Designing a nanobody against endoribonuclease YbeY

A surface that mixes exposed hydrophobic side chains with acidic ones poses a chemical problem. A binder can gain by covering the greasy patches, but it pays for stripping water from nearby carboxylates unless it offers them hydrogen bonds or opposite charges. The site here, spread across strands, helices and loops of endoribonuclease YbeY from Actinomycetota, was a surface of this kind.

The target sequence was: MAKSNNTLNVVFVDEQKEPSTELTVRNEEIVGLATAVLDEEGLSDRLIEVNIYFVDEESIANLNAQHMDQIGPTDVLAFPLDDPKKSDNHDEFLLLGDVVICPKVADRQATNHSYEAEISLLLIHGILHLLGYDHAKEDERLIMEKRQQDILQEYGLDKK

The starting nanobody was: EVQLVESGGGLVQPGGSLRLSCAASGFTISTARMAWFRQAPGKEREFVAESLGGDGALYGASVVGRFTMSRDDSKNTVYLQMNSLRAEDTAVYYCAARPRGRLRSEFDYWGQGTLVTVSS

Predicted complex (target, then binder):
């Protein structure tokens, strides 16, 4: 059972027009993994909301073009808002930001592991981005990748 | 206490444009997730647009590239600019809000709706 404490509010919304019945991940699994990532990052005692969306290829391509100046669909985008490290008040409600995932792109990219593993990787990746990890610099990228692998192994999600 | 009032609907020809407004009272739109939905007669409600962090917005596949969501915090109002309208865009359009800090994923507040009819 994926259980969060009363301080973490993980919101999952599937906004796909016609979600595939074959490419399914339960809401409970998405919420549970996101909560686990925030807990592993030491945030389980914070009043935090994070929003997770599944969207169609056209929708994420529009976001990618307008917000990242890139053409075409991508697998995941992250839109950070509040930074927990910049708030001393643990009673303050923080909106961490949004993670937007395109399941159709994820399915195409899951060539060496399961669809579920790919979705898990993208979710972890997106949340770490909201927390300020940035893979544009080599040092930060290595730290982020190591953290992703550690979380996947702890929850048994690195299997092919 | 919380109210969302849509306006700007009407009759328009295919290829035309409309701008919908949603005036909010009883809360501040910057502290809420704001969205547009639509429902054609006899059909299920369809997602149209939703605000994201910063000034971003997520659009449904059927409207992306044609519709633009925006907001004016000083007027506590969100907008939906609808361009290149088609007959299939005919529906009642609803503004919805999910206040920040709720433990639910559903939109808690809904407007009464404004009718958009796209017809020759």
């Amino acid at each position: 059972m994926a259980k969060s404490n009363n301080t973490l509010n993980v919101v999952f919304v599937d906004e796909q027009k016609e979600p595939s019945t074959e490419l399914t991940v339960r809401n409970e699994e998405i919420v549970g993994l996101a909560t686990a990532v925030l807990d592993e990052e030491g945030l389980s005692d914070r009043l935090i909301e994070v929003n997770i969306y599944f969207v169609d290829e056209e929708s994420i391509a529009n976001l990618n073009a307008q917000h990242m100046d890139q053409i075409g669909p991508t697998d995941v985008l992250a839109f950070p808002l509040d930074d927990p490290k910049k708030s001393d008040n643990h009673d303050e409600f923080l909106l961490l930001g949004d993670v937007v995932i395109c399941p159709k792109v994820a399915d195409r990219q899951a060539t060496n592991h399961s669809y579920e593993a790919e979705i898990s990787l993208l979710l972890i990746h997106g949340i770490l981005h909201l927390l300020g990890y940035d893979h544009a610099k080599e040092d930060e990228r290595l730290i982020m990748e190591k953290r992703q692998q550690d979380i996947l192994q702890e929850y048994g999600l690195d299997k092919k | 206490e919380v109210q969302l009032v849509e306006s700007g609907g009407g009759l328009v020809q295919p290829g035309g444009s409309l701008r919908l407004s949603c005036a909010a009272s009883g809360f501040t739109i910057s502290t809420a997730r704001m969205a547009w939905f639509r429902q054609a007669p006899g059909k299920e409600r369809e997602f149209v647009a939703e605000s994201l962090g910063g000034d971003g917005a997520l659009y449904g596949a059927s409207v992306v590239g044609r519709f633009t969501m925006s907001r004016d915090d000083s007027k506590n109002t969100v907008y939906l600019q609808m361009n290149s309208l088609r007959a299939e865009d005919t529906a009642v359009y609803y503004c919805a809000a999910r206040p920040r800090g709720r433990l639910r994923s559903e939109f808690d507040y809904w407007g009464q709706g404004t009718l958009v009819t796209v017809s020759s």

All structures and outcomes below were computed, and none was tested by experiment. Residues are numbered sequentially along each chain, without an antibody numbering scheme. Each mutant was compared with its parent, the best design up to that point.

In the starting model, the nanobody's CDR2 loop lay across target Y53, V55, L63 and F79, while CDR1 reached target D98. CDR3 met the area around target N9, E49 and F93, and framework residues touched target E15, D56 and N62.

1. E50T and G56D, both in CDR2, lowered predicted affinity. Binder E50 had sat near the like charge of target E15, but it also packed against target Y53 and hydrogen-bonded to it. Binder G56 only grazed target H67. The mutant could not be placed reliably. Losing the tyrosine contact may have outweighed any relief of repulsion, or the new aspartate may have been unwelcome.

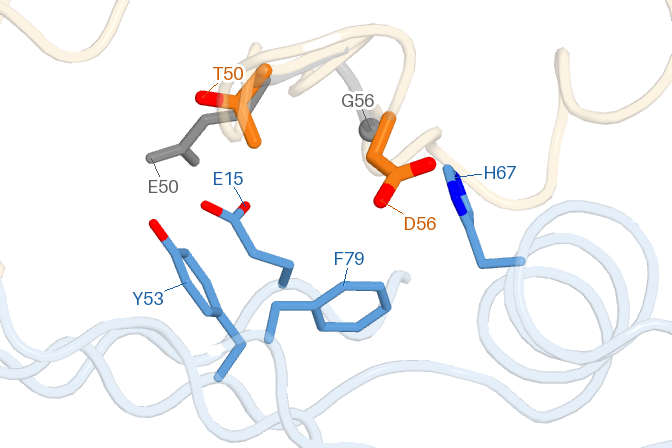
E50T and G56D overlaid on the parent's pose, with old side chains in gray, new ones in orange, and target E15, Y53, H67 and F79 in blue. Only one of the repeated predictions is pictured each time, with dashes for its possible hydrogen bonds; a bond that most other predictions lack is treated as absent in the text.

2. With G54Y in CDR2 and G101L in CDR3, computed binding went down. Binder G54 had brushed target L81, and G101 had made a backbone hydrogen bond to target E49. Both mutations added bulk where there had been no side chain, but with no dependable binding geometry, the cause remained open.

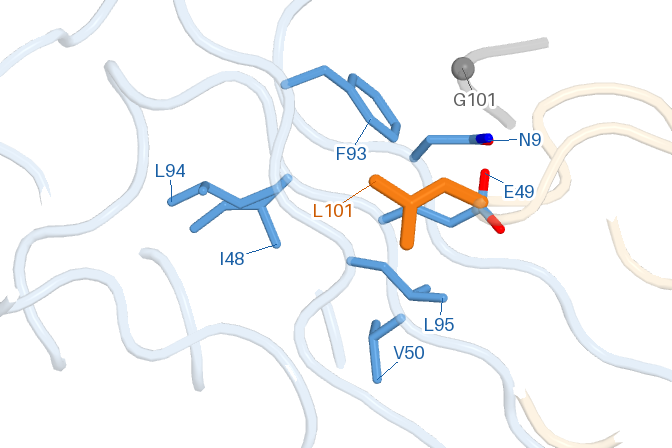
G101L overlaid on the parent's pose, near target N9, E49, F93 and L95.

3. The CDR3 double mutant R100H, G101Y was expected to be a weaker binder. Binder R100 had formed a salt bridge with target D82 and rested against target F93, beside the backbone bond from G101. The new contacts were uncertain. Histidine is shorter than arginine and mostly neutral, so lost charge pairing may have contributed.

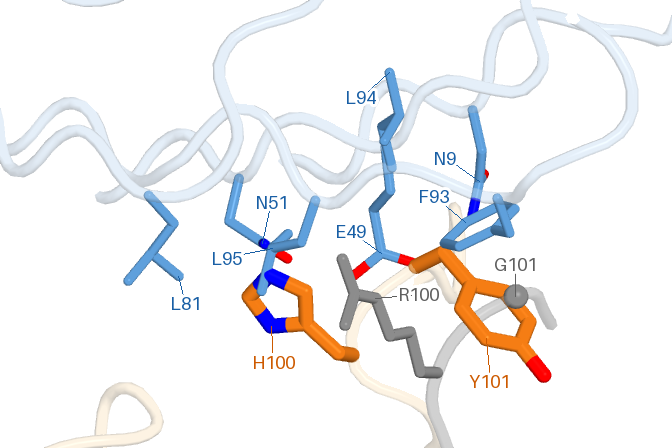
R100H and G101Y on the parent's pose, with target E49, F93 and L95.

4. Predicted affinity fell with L52F in CDR2 and R98W in CDR3. Binder L52 had nestled among target Y53, L63, F79 and D98, while binder R98 hydrogen-bonded to target N51. No clear pose emerged. Phenylalanine might have crowded a space that suited leucine, though its effect could not be separated from the tryptophan's.

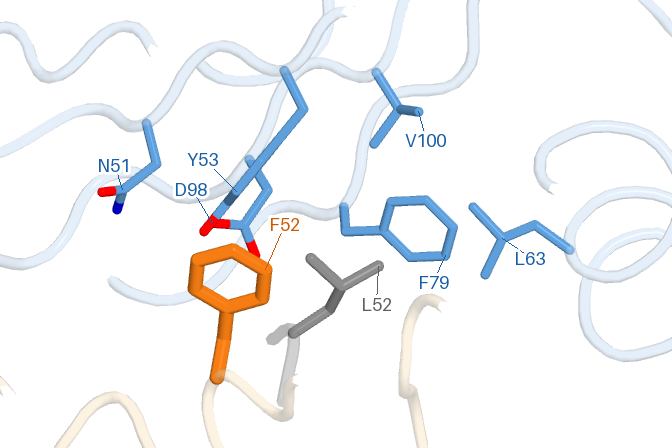
L52F on the parent's pose, among target Y53, L63, F79 and D98.

5. R33W, alone in CDR1, sent computed binding down. The arginine had made a salt bridge with target D98, which a neutral indole ring cannot reproduce. That loss was a plausible cause, although the tryptophan's own position was unresolved.

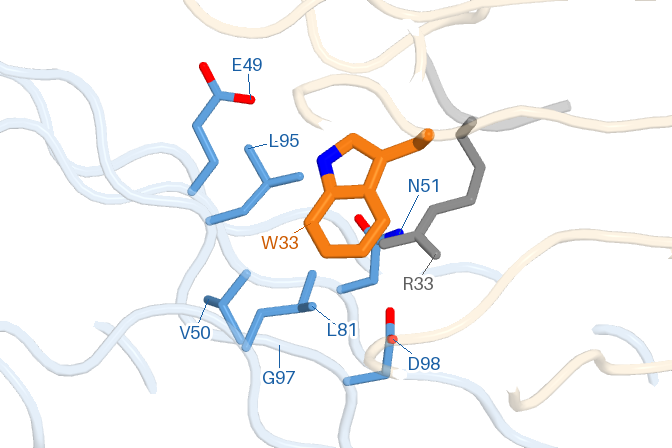
R33W with target N51, L81, L95 and D98.

6. L58P in CDR2 reduced predicted affinity. The leucine had lain against target E15, Y53 and V55, and the mutant found no convincing fit. Proline has less reach, restricts the backbone and lacks an amide hydrogen, so it could have disturbed both the packing and the local fold.

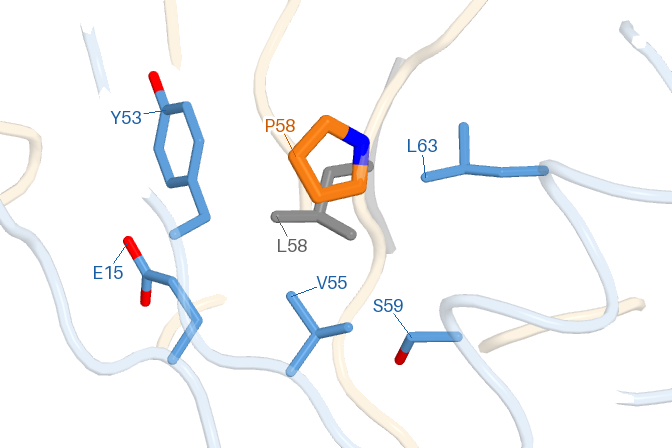
L58P on the parent's pose, beside target E15, Y53 and V55.

7. S105V in CDR3 was expected to weaken binding. The serine had made only glancing contact with target V11 and F12. Valine might seem a natural partner for such hydrophobic residues, yet the complex became uncertain, and those faint contacts did not explain why.

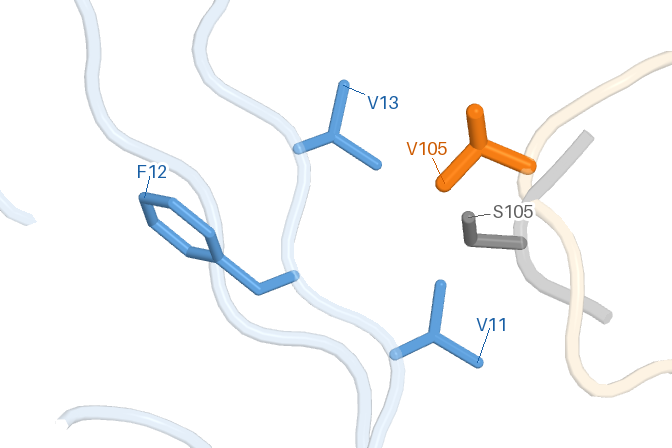
S105V beside target V11, F12 and V13.

8. Computed binding dropped with G101I in CDR3. The glycine had bonded to target E49 through its backbone, and the mutant had no trustworthy pose. Isoleucine branches close to the main chain and may have disfavored the loop shape behind that bond. It also offered no polar partner for the acid.

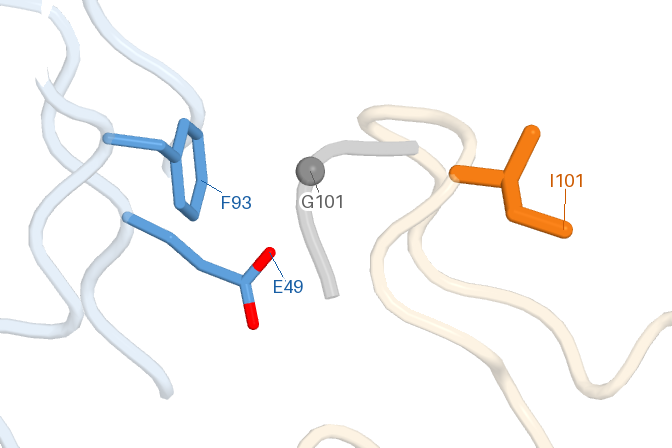
G101I on the parent's pose, with target E49 and F93.

9. S105D lowered predicted affinity. The serine's light touch on target V11 and F12 gave way to an undefined binding mode. Since both a hydrophobic and an acidic replacement had lost ground, a small, neutral hydroxyl seemed to suit this CDR3 position.

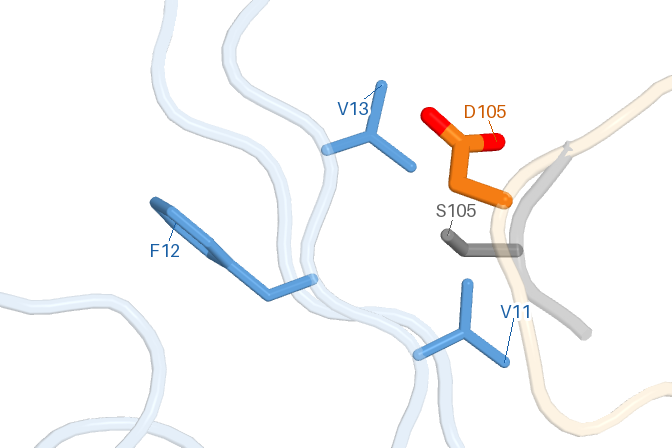
S105D beside target V11, F12 and V13.

10. Pairing R100G with G101A in CDR3 brought computed binding down. Glycine removed the side chain that had engaged target D82 and F93, while alanine added a methyl next to the backbone bond with target E49. The mutant's placement was unreliable. Losing the arginine was a reasonable suspect, but it was not tested alone.

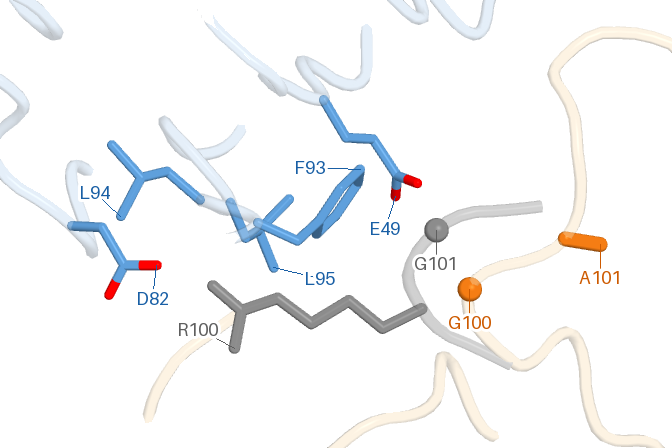
R100G and G101A on the parent's pose, near target E49, D82 and F93.

11. The CDR1 mutant R33S was expected to bind more weakly. Serine could not replace the salt bridge to target D98, and no new contacts could be assigned. With both a large and a small neutral residue disfavored, arginine's charge or reach probably mattered in this parent, which was still the starting design.

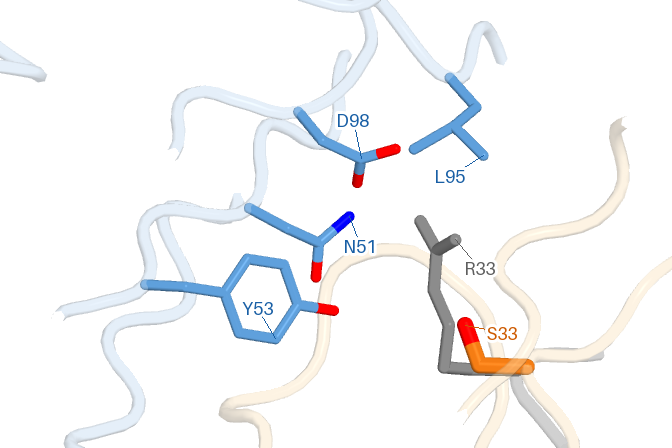
R33S on the parent's pose, with target N51, Y53, L95 and D98.

12. With G53T in CDR2 and L103R in CDR3, predicted affinity rose. Binder T53 kept glycine's backbone hydrogen bond to target D98, bonded to it through the side chain too, and packed against target L81. Threonine's hydroxyl and methyl seemed well matched to an acid beside a hydrophobic patch. Binder R103 traded leucine's packing on target N9 for a backbone hydrogen bond, and framework S62 gained a hydrogen bond to target K17. Neither mutation could be credited alone, and both were carried forward.

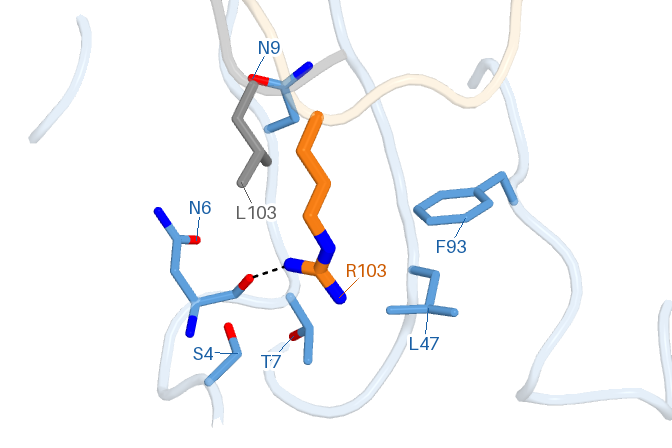
L103R near target N6, T7, N9 and L47.

13. L58I in CDR2 raised computed binding and joined the parent. Isoleucine stayed against target Y53 and V55 but gave up the contact that leucine had by then made with target L63. Elsewhere, binder R100 gained packing against target E49, and binder L52 lost its contact with target Y53. These exchanges did not clearly explain the gain, though isoleucine's shape may have seated the loop better.

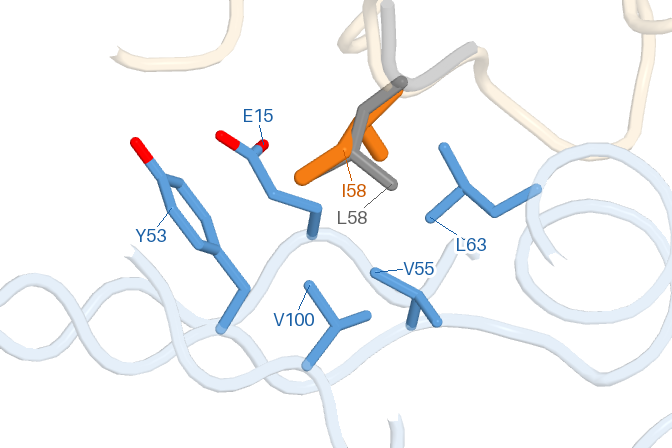
L58I among target Y53, V55 and L63.

14. E50F and T53Y, both in CDR2, made predicted affinity fall sharply. They replaced the glutamate that hydrogen-bonded to target Y53 and the threonine that engaged target D98 and L81. No credible complex resulted. Phenylalanine cannot make glutamate's bond, and tyrosine holds its hydroxyl much farther out than threonine, so lost bonds and crowding were both possible.

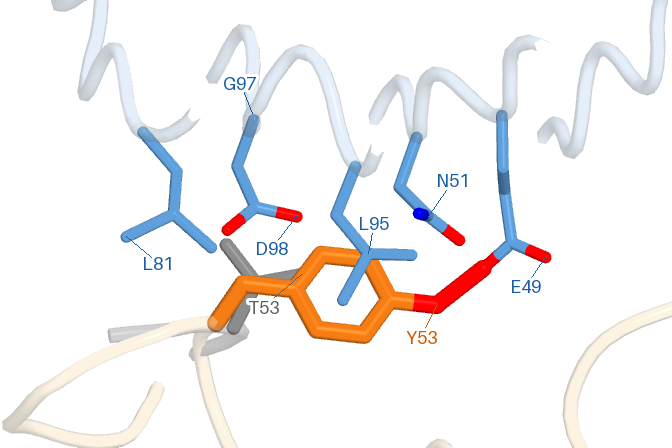
T53Y with target L81, L95, G97 and D98.

15. The mutant carrying R33N in CDR1 and L52A in CDR2 was expected to be a far weaker binder. In this parent, R33 no longer bridged to target D98 and only skimmed target V11, V13, E15, N51 and Y53. Binder L52 still pressed against target F79 and D98. The mutant's pose was unresolved. Alanine may have left a gap, although the asparagine could also have contributed.

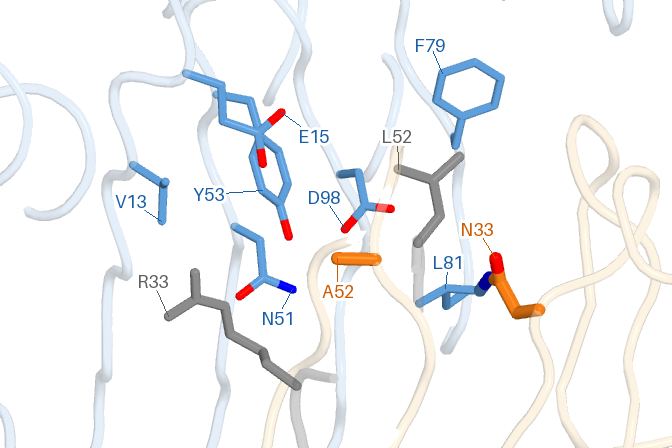
L52A and R33N with target E15, Y53, F79 and D98.

16. Computed binding went down steeply with D55E and I58Y in CDR2. Binder D55 had scarcely reached target H67, whereas I58 sat against target Y53 and V55. A tyrosine too large for that spot seemed the likelier cause, but the mutations came together and yielded no reliable structure.

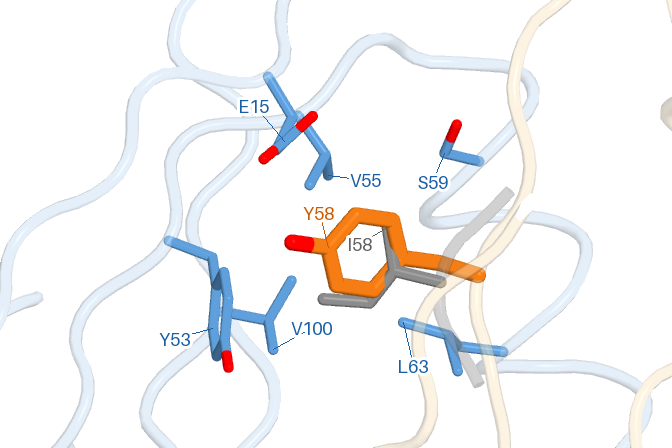
I58Y near target Y53, V55, S59 and L63.

17. I58W in CDR2 with R102H in CDR3 produced a large fall in predicted affinity. The parent's I58 had covered target Y53 and V55, and its R102 had made a backbone hydrogen bond to target N9. The mutant could not be positioned with confidence. The result again suggested too little room for an aromatic ring at binder position 58, again with another mutation clouding the inference.

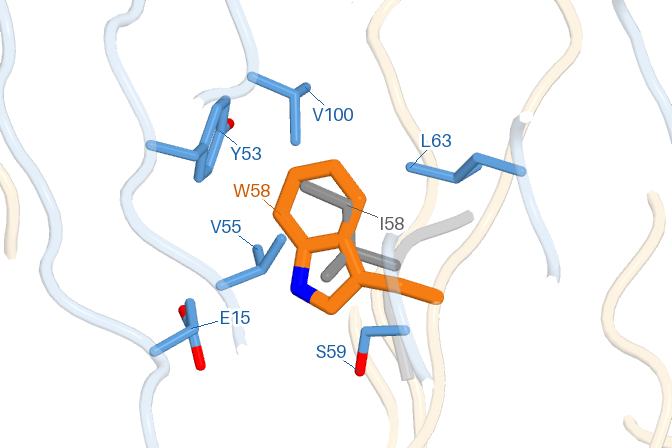
I58W near target Y53, V55, L63 and V100.

18. R98H and G101R, both in CDR3, increased predicted affinity, and both were kept. Binder R98 had by then packed against target V11 and formed a salt bridge with target E49, while H98 made no lasting contact. Binder R101 preserved the backbone bond to target E49 and added packing against target F93, and binder E50 gained packing against target E15. Position 101 could therefore hold a large residue. A flexible, positive side chain may have suited the aromatic and acidic neighbors better than the neutral ones tried earlier, though the parent and the accompanying mutation also differed.

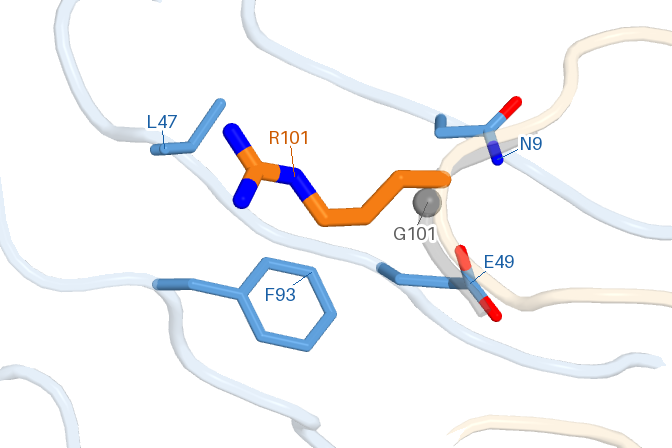
G101R with target N9, L47, E49 and F93.

The best design combined G53T, L58I, R98H, G101R and L103R. Its interface was modelled with confidence, and it was expected to be a far stronger binder than the starting nanobody.

Its sequence was: EVQLVESGGGLVQPGGSLRLSCAASGFTISTARMAWFRQAPGKEREFVAESLTGDGAIYGASVVGRFTMSRDDSKNTVYLQMNSLRAEDTAVYYCAAHPRRRRRSEFDYWGQGTLVTVSS

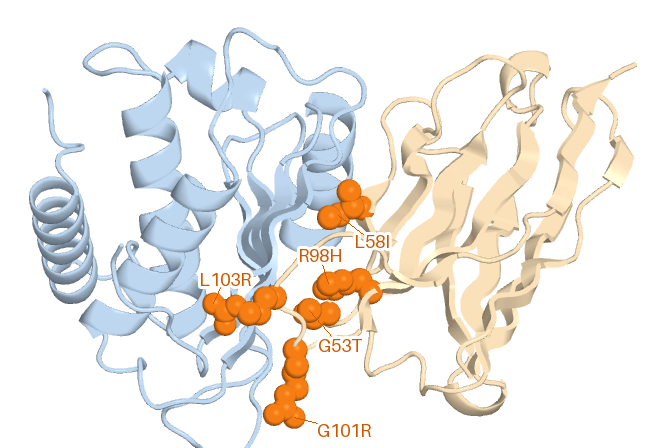
The final complex, with the target in pale blue, the binder in pale orange and the side chains that differ from the start as orange spheres.

For this target, the predictions favored compact side chains in CDR2. Aliphatic L52 covered target F79, I58 covered target Y53 and V55, and small, polar T53 hydrogen-bonded to target D98. Binder E50 supplied a hydrogen bond to target Y53 despite the nearby acid. Around these, binder R33, F47, Y59, A61, S62 and V64 extended the interface.

In CDR3, the predictions favored arginines at positions 100 to 103, which offered a salt bridge to target E49, packing against target F93 and L95, and hydrogen bonds to target N5 and N9. They also favored serine at binder position 105, which ended up bonded to the backbone of target F12. They disfavored proline at binder position 58, isoleucine at 101, valine or aspartate at 105, and neutral replacements for R33. On the less direct evidence of double mutants, they also argued against trimming L52 or R100, and against aromatic rings at binder positions 50, 52, 53 and 58.